# Mutating a nanobody against a DUF1488 domain-containing protein

Target, a bacterial DUF1488 domain-containing protein: MSNVLIEGRFVVCAACRYGDLIVCGARHYDMVMHSQLRQIREDKLFDFEAVGRAEQGFIDQFGVFMSREEAFKVAKAAGQLNVRRLKTPHPDSTELFSEDLY

Starting nanobody: QVQLQESGGGLVQAGGSLRLSCAASGRTFSDLDMGWFRQAPGKEREFVTAISWSGGSTNYADSVKGRFTISRDNAKNTAYLQMNSLKPEDTAVYYCAGLIEDVDSPDPLSLYWGQGTQVTVSS

Folding the sequences together gives this model.
Amino acid sequence: MSNVLIEGRFVVCAACRYGDLIVCGARHYDMVMHSQLRQIREDKLFDFEAVGRAEQGFIDQFGVFMSREEAFKVAKAAGQLNVRRLKTPHPDSTELFSEDLY
Amino acid sequence: QVQLQESGGGLVQAGGSLRLSCAASGRTFSDLDMGWFRQAPGKEREFVTAISWSGGSTNYADSVKGRFTISRDNAKNTAYLQMNSLKPEDTAVYYCAGLIEDVDSPDPLSLYWGQGTQVTVSS
Repeated sequence: MSNVLIEGRFVVCAACRYGDLIVCGARHYDMVMHSQLRQIREDKLFDFEAVGRAEQGFIDQFGVFMSREEAFKVAKAAGQLNVRRLKTPHPDSTELFSEDLY
Repeated sequence: QVQLQESGGGLVQAGGSLRLSCAASGRTFSDLDMGWFRQAPGKEREFVTAISWSGGSTNYADSVKGRFTISRDNAKNTAYLQMNSLKPEDTAVYYCAGLIEDVDSPDPLSLYWGQGTQVTVSS
């Protein structure tokens, strides 16, 4: 089971993690993410300390959060890197950015 | 950008009361969630209380429930912390904080801090 998960994973969308809260969007800092955060703040008081621990990354098709580094490995293995990323590789870059997908 | 300035700190005897103020400038205050934190000597900064931008939601640390009240006055761009029944363990530097979505920032949420005001409760 564990071996299949690595080979069968896909990066689905950009995500930010604030403690136990995950918000998703097409790209980091997009209006979809901001709309979610605005709604959360309308419904309840947002956890101030979670902002200081914010993590930017991605989720896979199982809803599992990944760092930019793990997401790069997953996206590369799944053939998800676009022509721009493949055409101008940087040996020092091991992080995925949402521009690399679309 | 948001700038936050605390005032109202000082020395008070146990059982006494103080009211802290946090004045905001730079951005529209009515969009900020407002909070208070405190840091005692040799301790980490800890959450005290917060109030949502609408005023509809509040949260209090267990150690201050029933004694402290957060409020806001959007006409004055100011949040308040009313501290009653003060104890020596409430002695700390109190910091005001503001939280907002920021579409122009590298992070979708921005957190702003005041410079702090000292509260000392003598026994």

The site is a partly helical surface that combines hydrophobic target residues (Leu37, Leu45, Phe46, Phe48, Val51) with Tyr18, Tyr29 and the basic pair Arg38 and Arg41. The nanobody meets it with all three CDR loops and its framework residue Phe37. Numbering is sequential along each chain and follows no antibody scheme.

All structures and binding effects here are inferred by computation, not observed. Each step applies script-chosen mutations to the working design, the best so far, and is compared with it.

## Step 1: Ala50 to Gly, Pro106 to Ser

Ala50 in CDR2 lies against target Leu45 and Phe48, and Pro106 in CDR3 makes a backbone hydrogen bond to target Tyr29. Predicted affinity rises, and this variant becomes the working design.

Gly50 only grazes target Leu45, Ser106 keeps the backbone bond, and binder Ser57 now meets target Lys44. Removing a methyl group may let CDR2 settle differently, but the two effects cannot be separated.

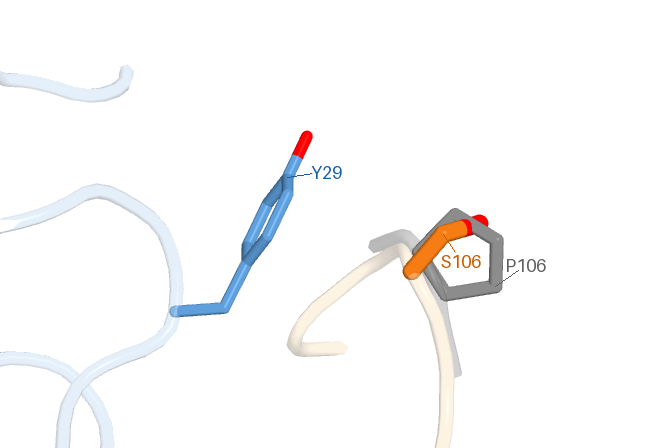
Pro106 to Ser beside target Tyr29, with the old side chain gray, the new one orange and the target blue. Throughout, dashed lines are the polar contacts of just the one model drawn; the text goes by what most predictions agree on, which may be fewer bonds.

## Step 2: Gly50 to Thr, Asp102 to Glu

Gly50 has marginal contact with target Leu45, as CDR3 Asp102 does with target His34. Predicted affinity falls sharply, and both mutations are dropped.

The model finds no reliable bound arrangement. Branched threonine may crowd a space that accepts glycine or alanine, although Glu102 could also contribute.

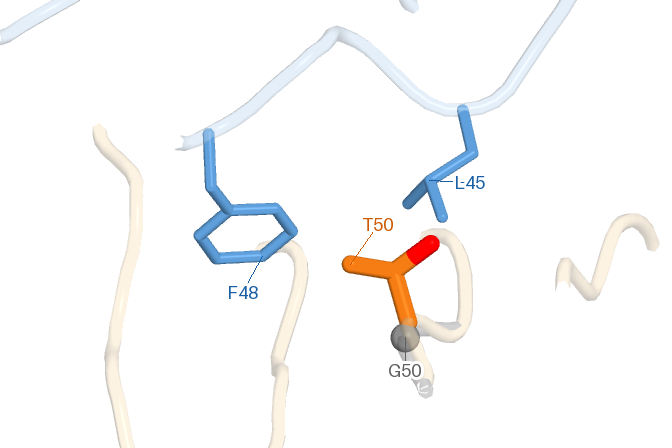
Gly50 to Thr, overlaid on the working design's pose, with target Leu45 and Phe48.

## Step 3: Asp33 to Arg, Leu99 to Gly, Leu109 to Ile

Asp33 in CDR1 forms a salt bridge with target Arg41 and touches target Leu45 and Phe48. In CDR3, Leu99 contacts target Arg41, Phe46, Phe48 and Val51, while Leu109 contacts target Tyr18, Leu37, Phe46 and Val51. The combination is predicted to destabilize the complex severely and is discarded.

No dependable structure emerges. Arg33 would plausibly repel target Arg41, and Gly99 would leave a hydrophobic cavity.

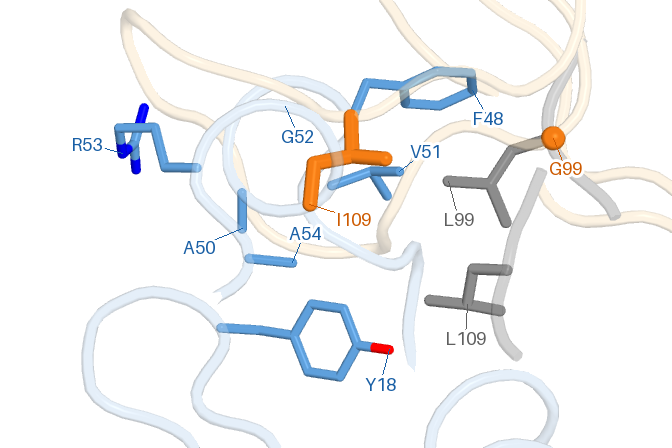
Leu109 to Ile and Leu99 to Gly, superimposed near target Tyr18, Phe48 and Val51.

## Step 4: Gly98 to Pro, Leu99 to Tyr, Leu109 to Asp

Gly98 in CDR3 brushes target Phe48, and both leucines cover target Phe46 and Val51. By the model, the variant is far less likely to bind, so the working design stands.

Its placement is uncertain. Burying a charge at position 109 is probably costly, while proline could distort the loop and tyrosine could overfill its space.

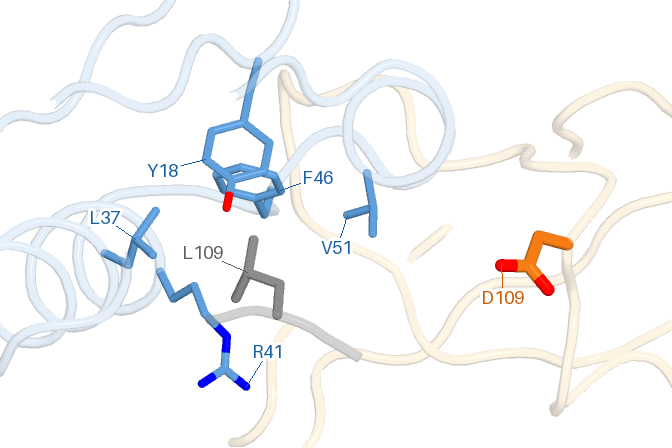
Leu109 to Asp, overlaid among target Tyr18, Leu37, Phe46 and Val51.

## Step 5: Asp33 to Glu, Leu109 to Ala

Asp33 pairs with target Arg41, and Leu109 sits among target Tyr18, Leu37, Phe46 and Val51. The predicted effect is strongly negative, and neither mutation is kept.

The complex cannot be modelled with confidence. Glutamate retains the charge but may be too long for the same salt bridge, and alanine would give up most of leucine's nonpolar surface.

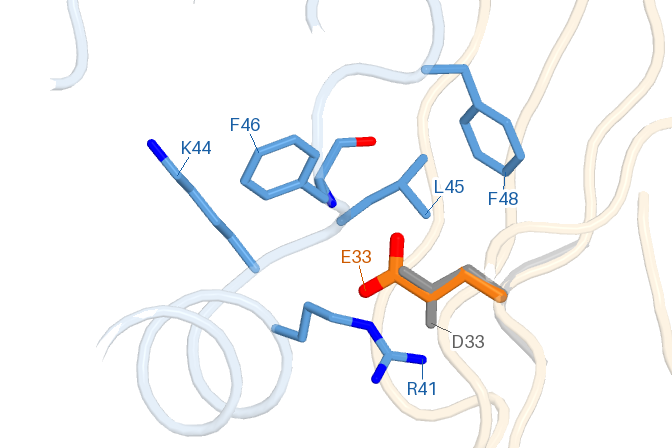
Asp33 to Glu, superimposed beside target Arg41, Leu45 and Phe48.

## Step 6: Gly35 to Ser, Glu101 to Arg, Pro108 to Gly

Gly35 in CDR1 lightly touches target Phe48. In CDR3, Glu101 forms salt bridges with target Arg38 and Arg41, and Pro108 rests on target Tyr29 and Leu37. Predicted affinity falls steeply, leaving the working design unchanged.

There is no trustworthy pose to inspect. A positive charge facing two arginines is a likely cause, and glycine may also loosen the loop.

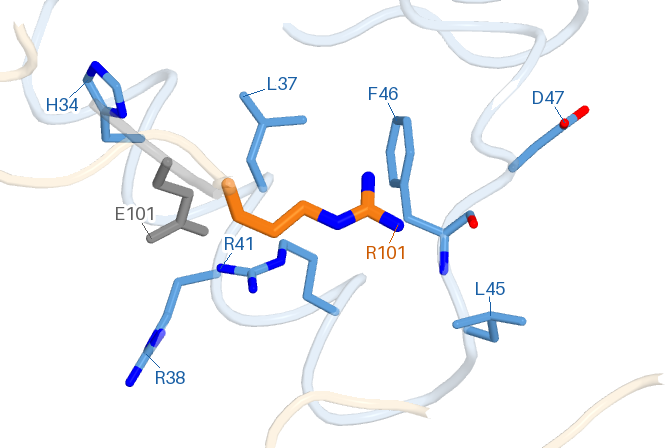
Glu101 to Arg, overlaid near target His34, Arg38 and Arg41.

## Step 7: Ile51 to Phe, Ser52 to Thr

Both CDR2 residues skim target Leu45, and Ser52 also skims target Arg41. The pair is predicted to destabilize the complex greatly and is set aside.

The model settles on no clear pose. Such faint contacts do not explain the result, though added bulk might reshape CDR2.

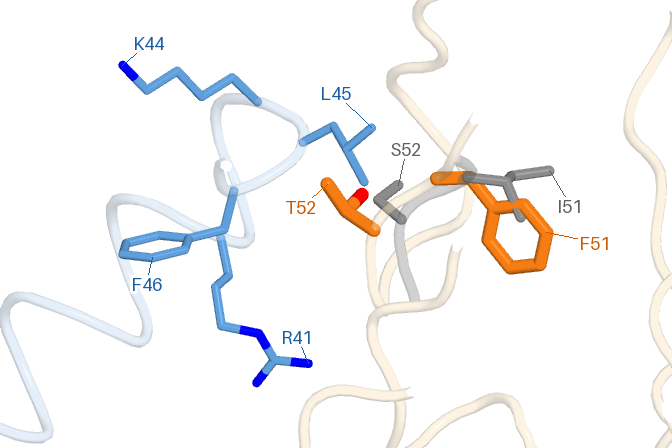
Ser52 to Thr and Ile51 to Phe, superimposed near target Arg41, Lys44 and Leu45.

## Step 8: Val103 to Thr, Leu111 to Asn

In CDR3, Val103 lies against target Met31 and His34, and Leu111 against target Phe48 and Val51. A large fall in predicted affinity follows, and the variant is dropped.

Thr103 retains only target His34. Asn111 touches target Val51 and hydrogen-bonds to the backbone of target Phe48. Elsewhere, binder Pro108 gains target Tyr18, but binder Asp107 loses its hydrogen bond to target Gln56. The new polar bond seems a poor exchange for hydrophobic contact.

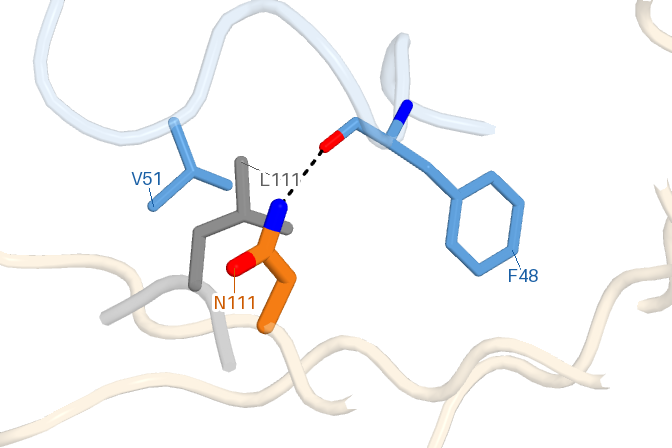
Leu111 to Asn beside target Phe48 and Val51.

## Step 9: Leu99 to Glu, Asp102 to Glu, Leu111 to Gly

Leu99 and Leu111 share target Phe48 and Val51, while Asp102 just reaches target His34. The model makes this variant much less likely to bind, and it is not retained.

No convincing complex results. Replacing one leucine with a charge and removing the other's side chain probably leaves the hydrophobic patch poorly covered.

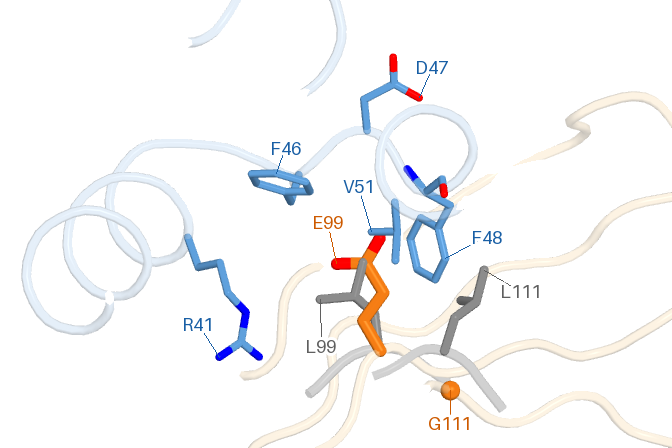
Leu99 to Glu and Leu111 to Gly, overlaid near target Arg41, Phe46, Phe48 and Val51.

## Step 10: Asp33 to Val, Ile51 to Val

Asp33 offsets the charge of target Arg41, and Ile51 scarcely contacts target Leu45. Predicted affinity falls far below that of the working design, which stays in place.

The binding geometry is unresolved. Loss of the salt bridge is the simplest explanation, but neither mutation is tested alone.

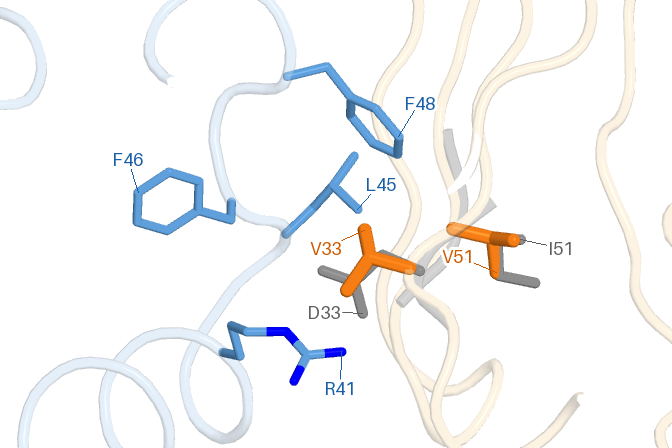
Asp33 to Val and Ile51 to Val, superimposed beside target Arg41, Leu45 and Phe48.

## Step 11: Asp31 to Tyr, Leu109 to Val

Asp31 in CDR1 hydrogen-bonds through its backbone to target Arg41, and Leu109 spans target Tyr18, Leu37, Phe46 and Val51. The predicted effect is negative, and the pair is discarded.

Tyr31 keeps the backbone bond and adds contact with target Arg38, while CDR2 gains hydrogen bonds but loses contacts at binder Ser57. Val109 reaches only target Val51, which suggests that valine is too short to fill this pocket.

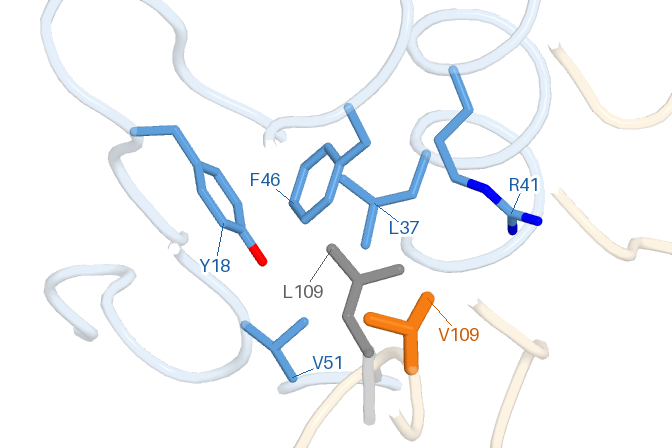
Leu109 to Val among target Tyr18, Leu37, Phe46 and Val51.

## Step 12: Gly35 to Val, Ala97 to Tyr, Asp107 to His

Gly35 borders target Phe48, CDR3 Ala97 rests against it, and Asp107 hydrogen-bonds to target Gln56. These mutations are predicted to destabilize the complex heavily, and none is carried forward.

The model cannot place the binder reliably. Valine and tyrosine may occupy the room that the target's Phe48 ring needs.

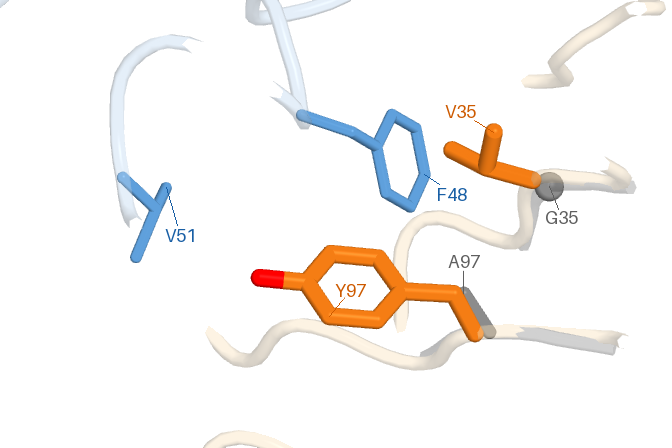
Ala97 to Tyr and Gly35 to Val, overlaid beside target Phe48 and Val51.

## Step 13: Val103 to Pro, Asp107 to Pro, Leu111 to Val

Val103 contacts target Met31 and His34, Asp107 bonds to target Gln56, and Leu111 covers target Phe48 and Val51. The predicted effect is positive, and all three mutations enter the working design.

Pro103 meets target Tyr29, Pro107 lies against target Tyr18, Ala54 and Gln56, and Val111 preserves leucine's partners. Binder Ser106 takes over the hydrogen bond to target Gln56 and binder Phe47 gains target Leu45, although Glu101 loses its salt bridge to target Arg38. The prolines may stiffen CDR3 in a complementary shape, while valine, unlike asparagine or glycine, keeps a hydrophobic side chain at 111.

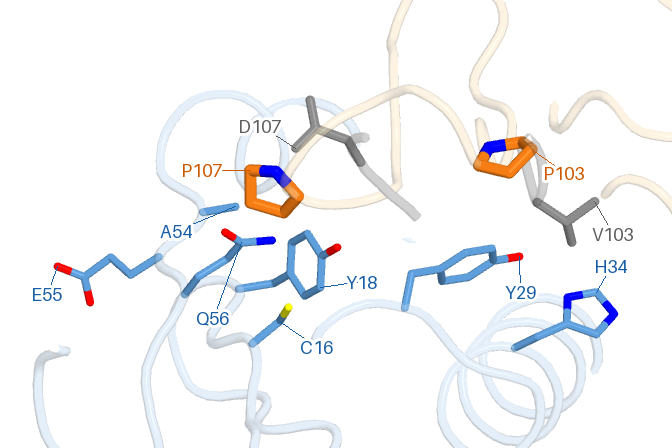
Asp107 to Pro and Val103 to Pro with target Tyr18, Tyr29, His34, Ala54 and Gln56.

## Step 14: Ser52 to Ala, Pro108 to Thr

Ser52 makes glancing contact with target Arg41 and Leu45, and Pro108 leans on target Tyr29. Predicted affinity falls sharply, so the step 13 design remains.

The pose is doubtful. Threonine may sacrifice both proline's backbone restraint and its fit against the aromatic ring, though loss of the serine hydroxyl could also matter.

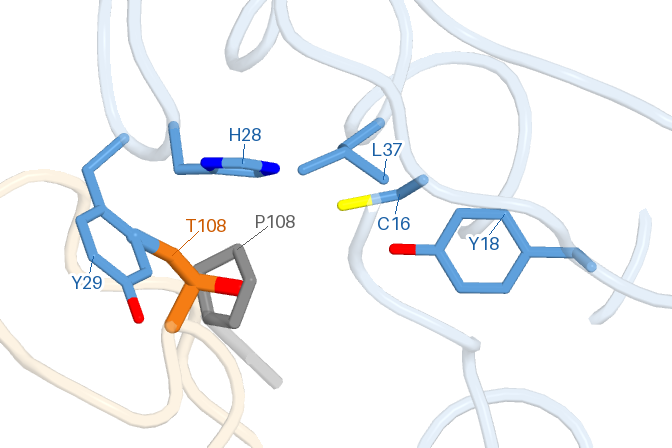
Pro108 to Thr near target Tyr18, Tyr29 and Leu37.

## Step 15: Ser54 to Asn, Pro107 to Asp

Ser54 in CDR2 grazes target Glu42, and Pro107 contacts target Tyr18, Ala54 and Gln56. The variant is far less likely to bind, by the model, and is set aside.

No reliable interface is predicted. Earlier working designs accommodate Asp107, so the remodelled CDR3 may now depend on proline, or Asn54 may be responsible.

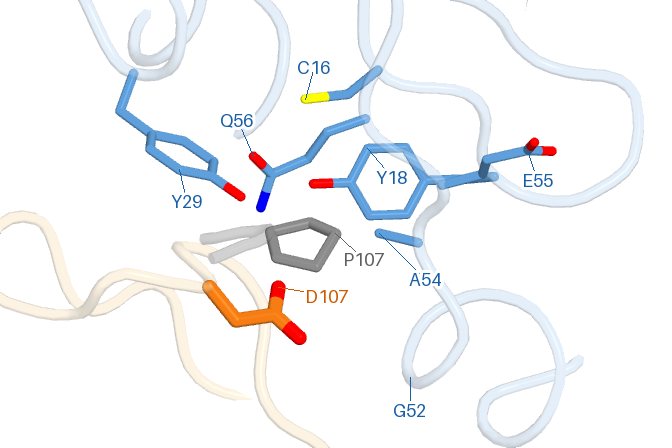
Pro107 to Asp, superimposed near target Tyr18, Ala54 and Gln56.

## Step 16: Asp102 to Val, Ser110 to Phe

In CDR3, Asp102 now has no consistent target contact, and Ser110 only brushes target Val51. The pair is predicted to stabilize the complex and joins the working design.

Val102 and Phe110 touch target His34 and Val51, respectively, too lightly to explain the gain. An indirect shift is plausible: binder Glu101 recovers its salt bridge to target Arg38, Asp33 regains target Leu45, and the Ser105 backbone bonds to target His34. Binder Ser106 loses its bond to target Gln56.

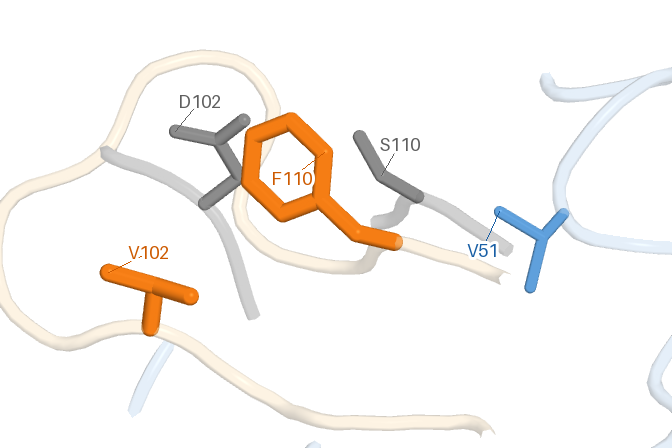
Asp102 to Val and Ser110 to Phe with target Val51.

## The combined mutations

The step 16 design is the best overall, with a confidently modelled interface and predicted affinity far above the start. It carries Gly50 and Ser106 from step 1, Pro103, Pro107 and Val111 from step 13, and Val102 and Phe110 from step 16.

Final nanobody: QVQLQESGGGLVQAGGSLRLSCAASGRTFSDLDMGWFRQAPGKEREFVTGISWSGGSTNYADSVKGRFTISRDNAKNTAYLQMNSLKPEDTAVYYCAGLIEVPDSSPPLFVYWGQGTQVTVSS

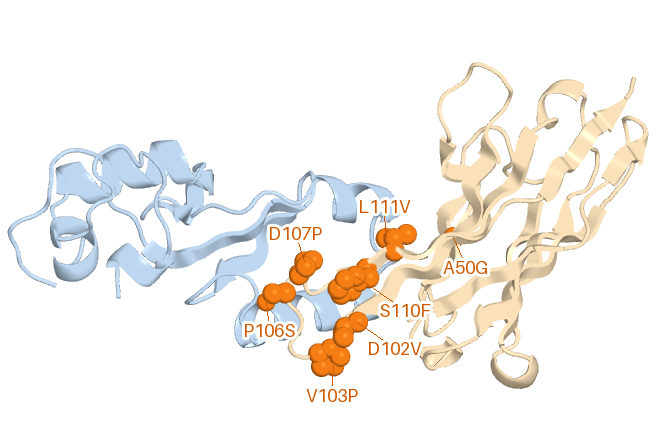
The whole final complex, with the target pale blue, the binder pale orange and side chains that differ from the start as orange spheres.

## What the target wants from a binder

Because every step combines mutations, preferences at single positions are inferences. The predictions favor aliphatic side chains over target Leu37, Phe46, Phe48 and Val51: leucine at binder positions 99 and 109, and valine or leucine at 111. They also favor small residues at binder positions 35, 50 and 97, which appear to leave room for target Phe48 beside binder Phe37.

Facing target Arg41 and Arg38, the model prefers the acidic binder residues Asp33 and Glu101. Around target Tyr29, it prefers a proline-rich CDR3, with prolines at 103, 107 and 108.

The predictions argue against reversing or removing those acidic charges, shortening Leu99 or Leu109, putting polar groups on the hydrophobic patch, and adding bulk near target Phe48. Changes at binder positions 51 and 52 also warrant caution despite their light contacts. Every predicted gain leaves Asp33, Leu99, Glu101, Pro108 and Leu109 in place and adjusts the binder around them.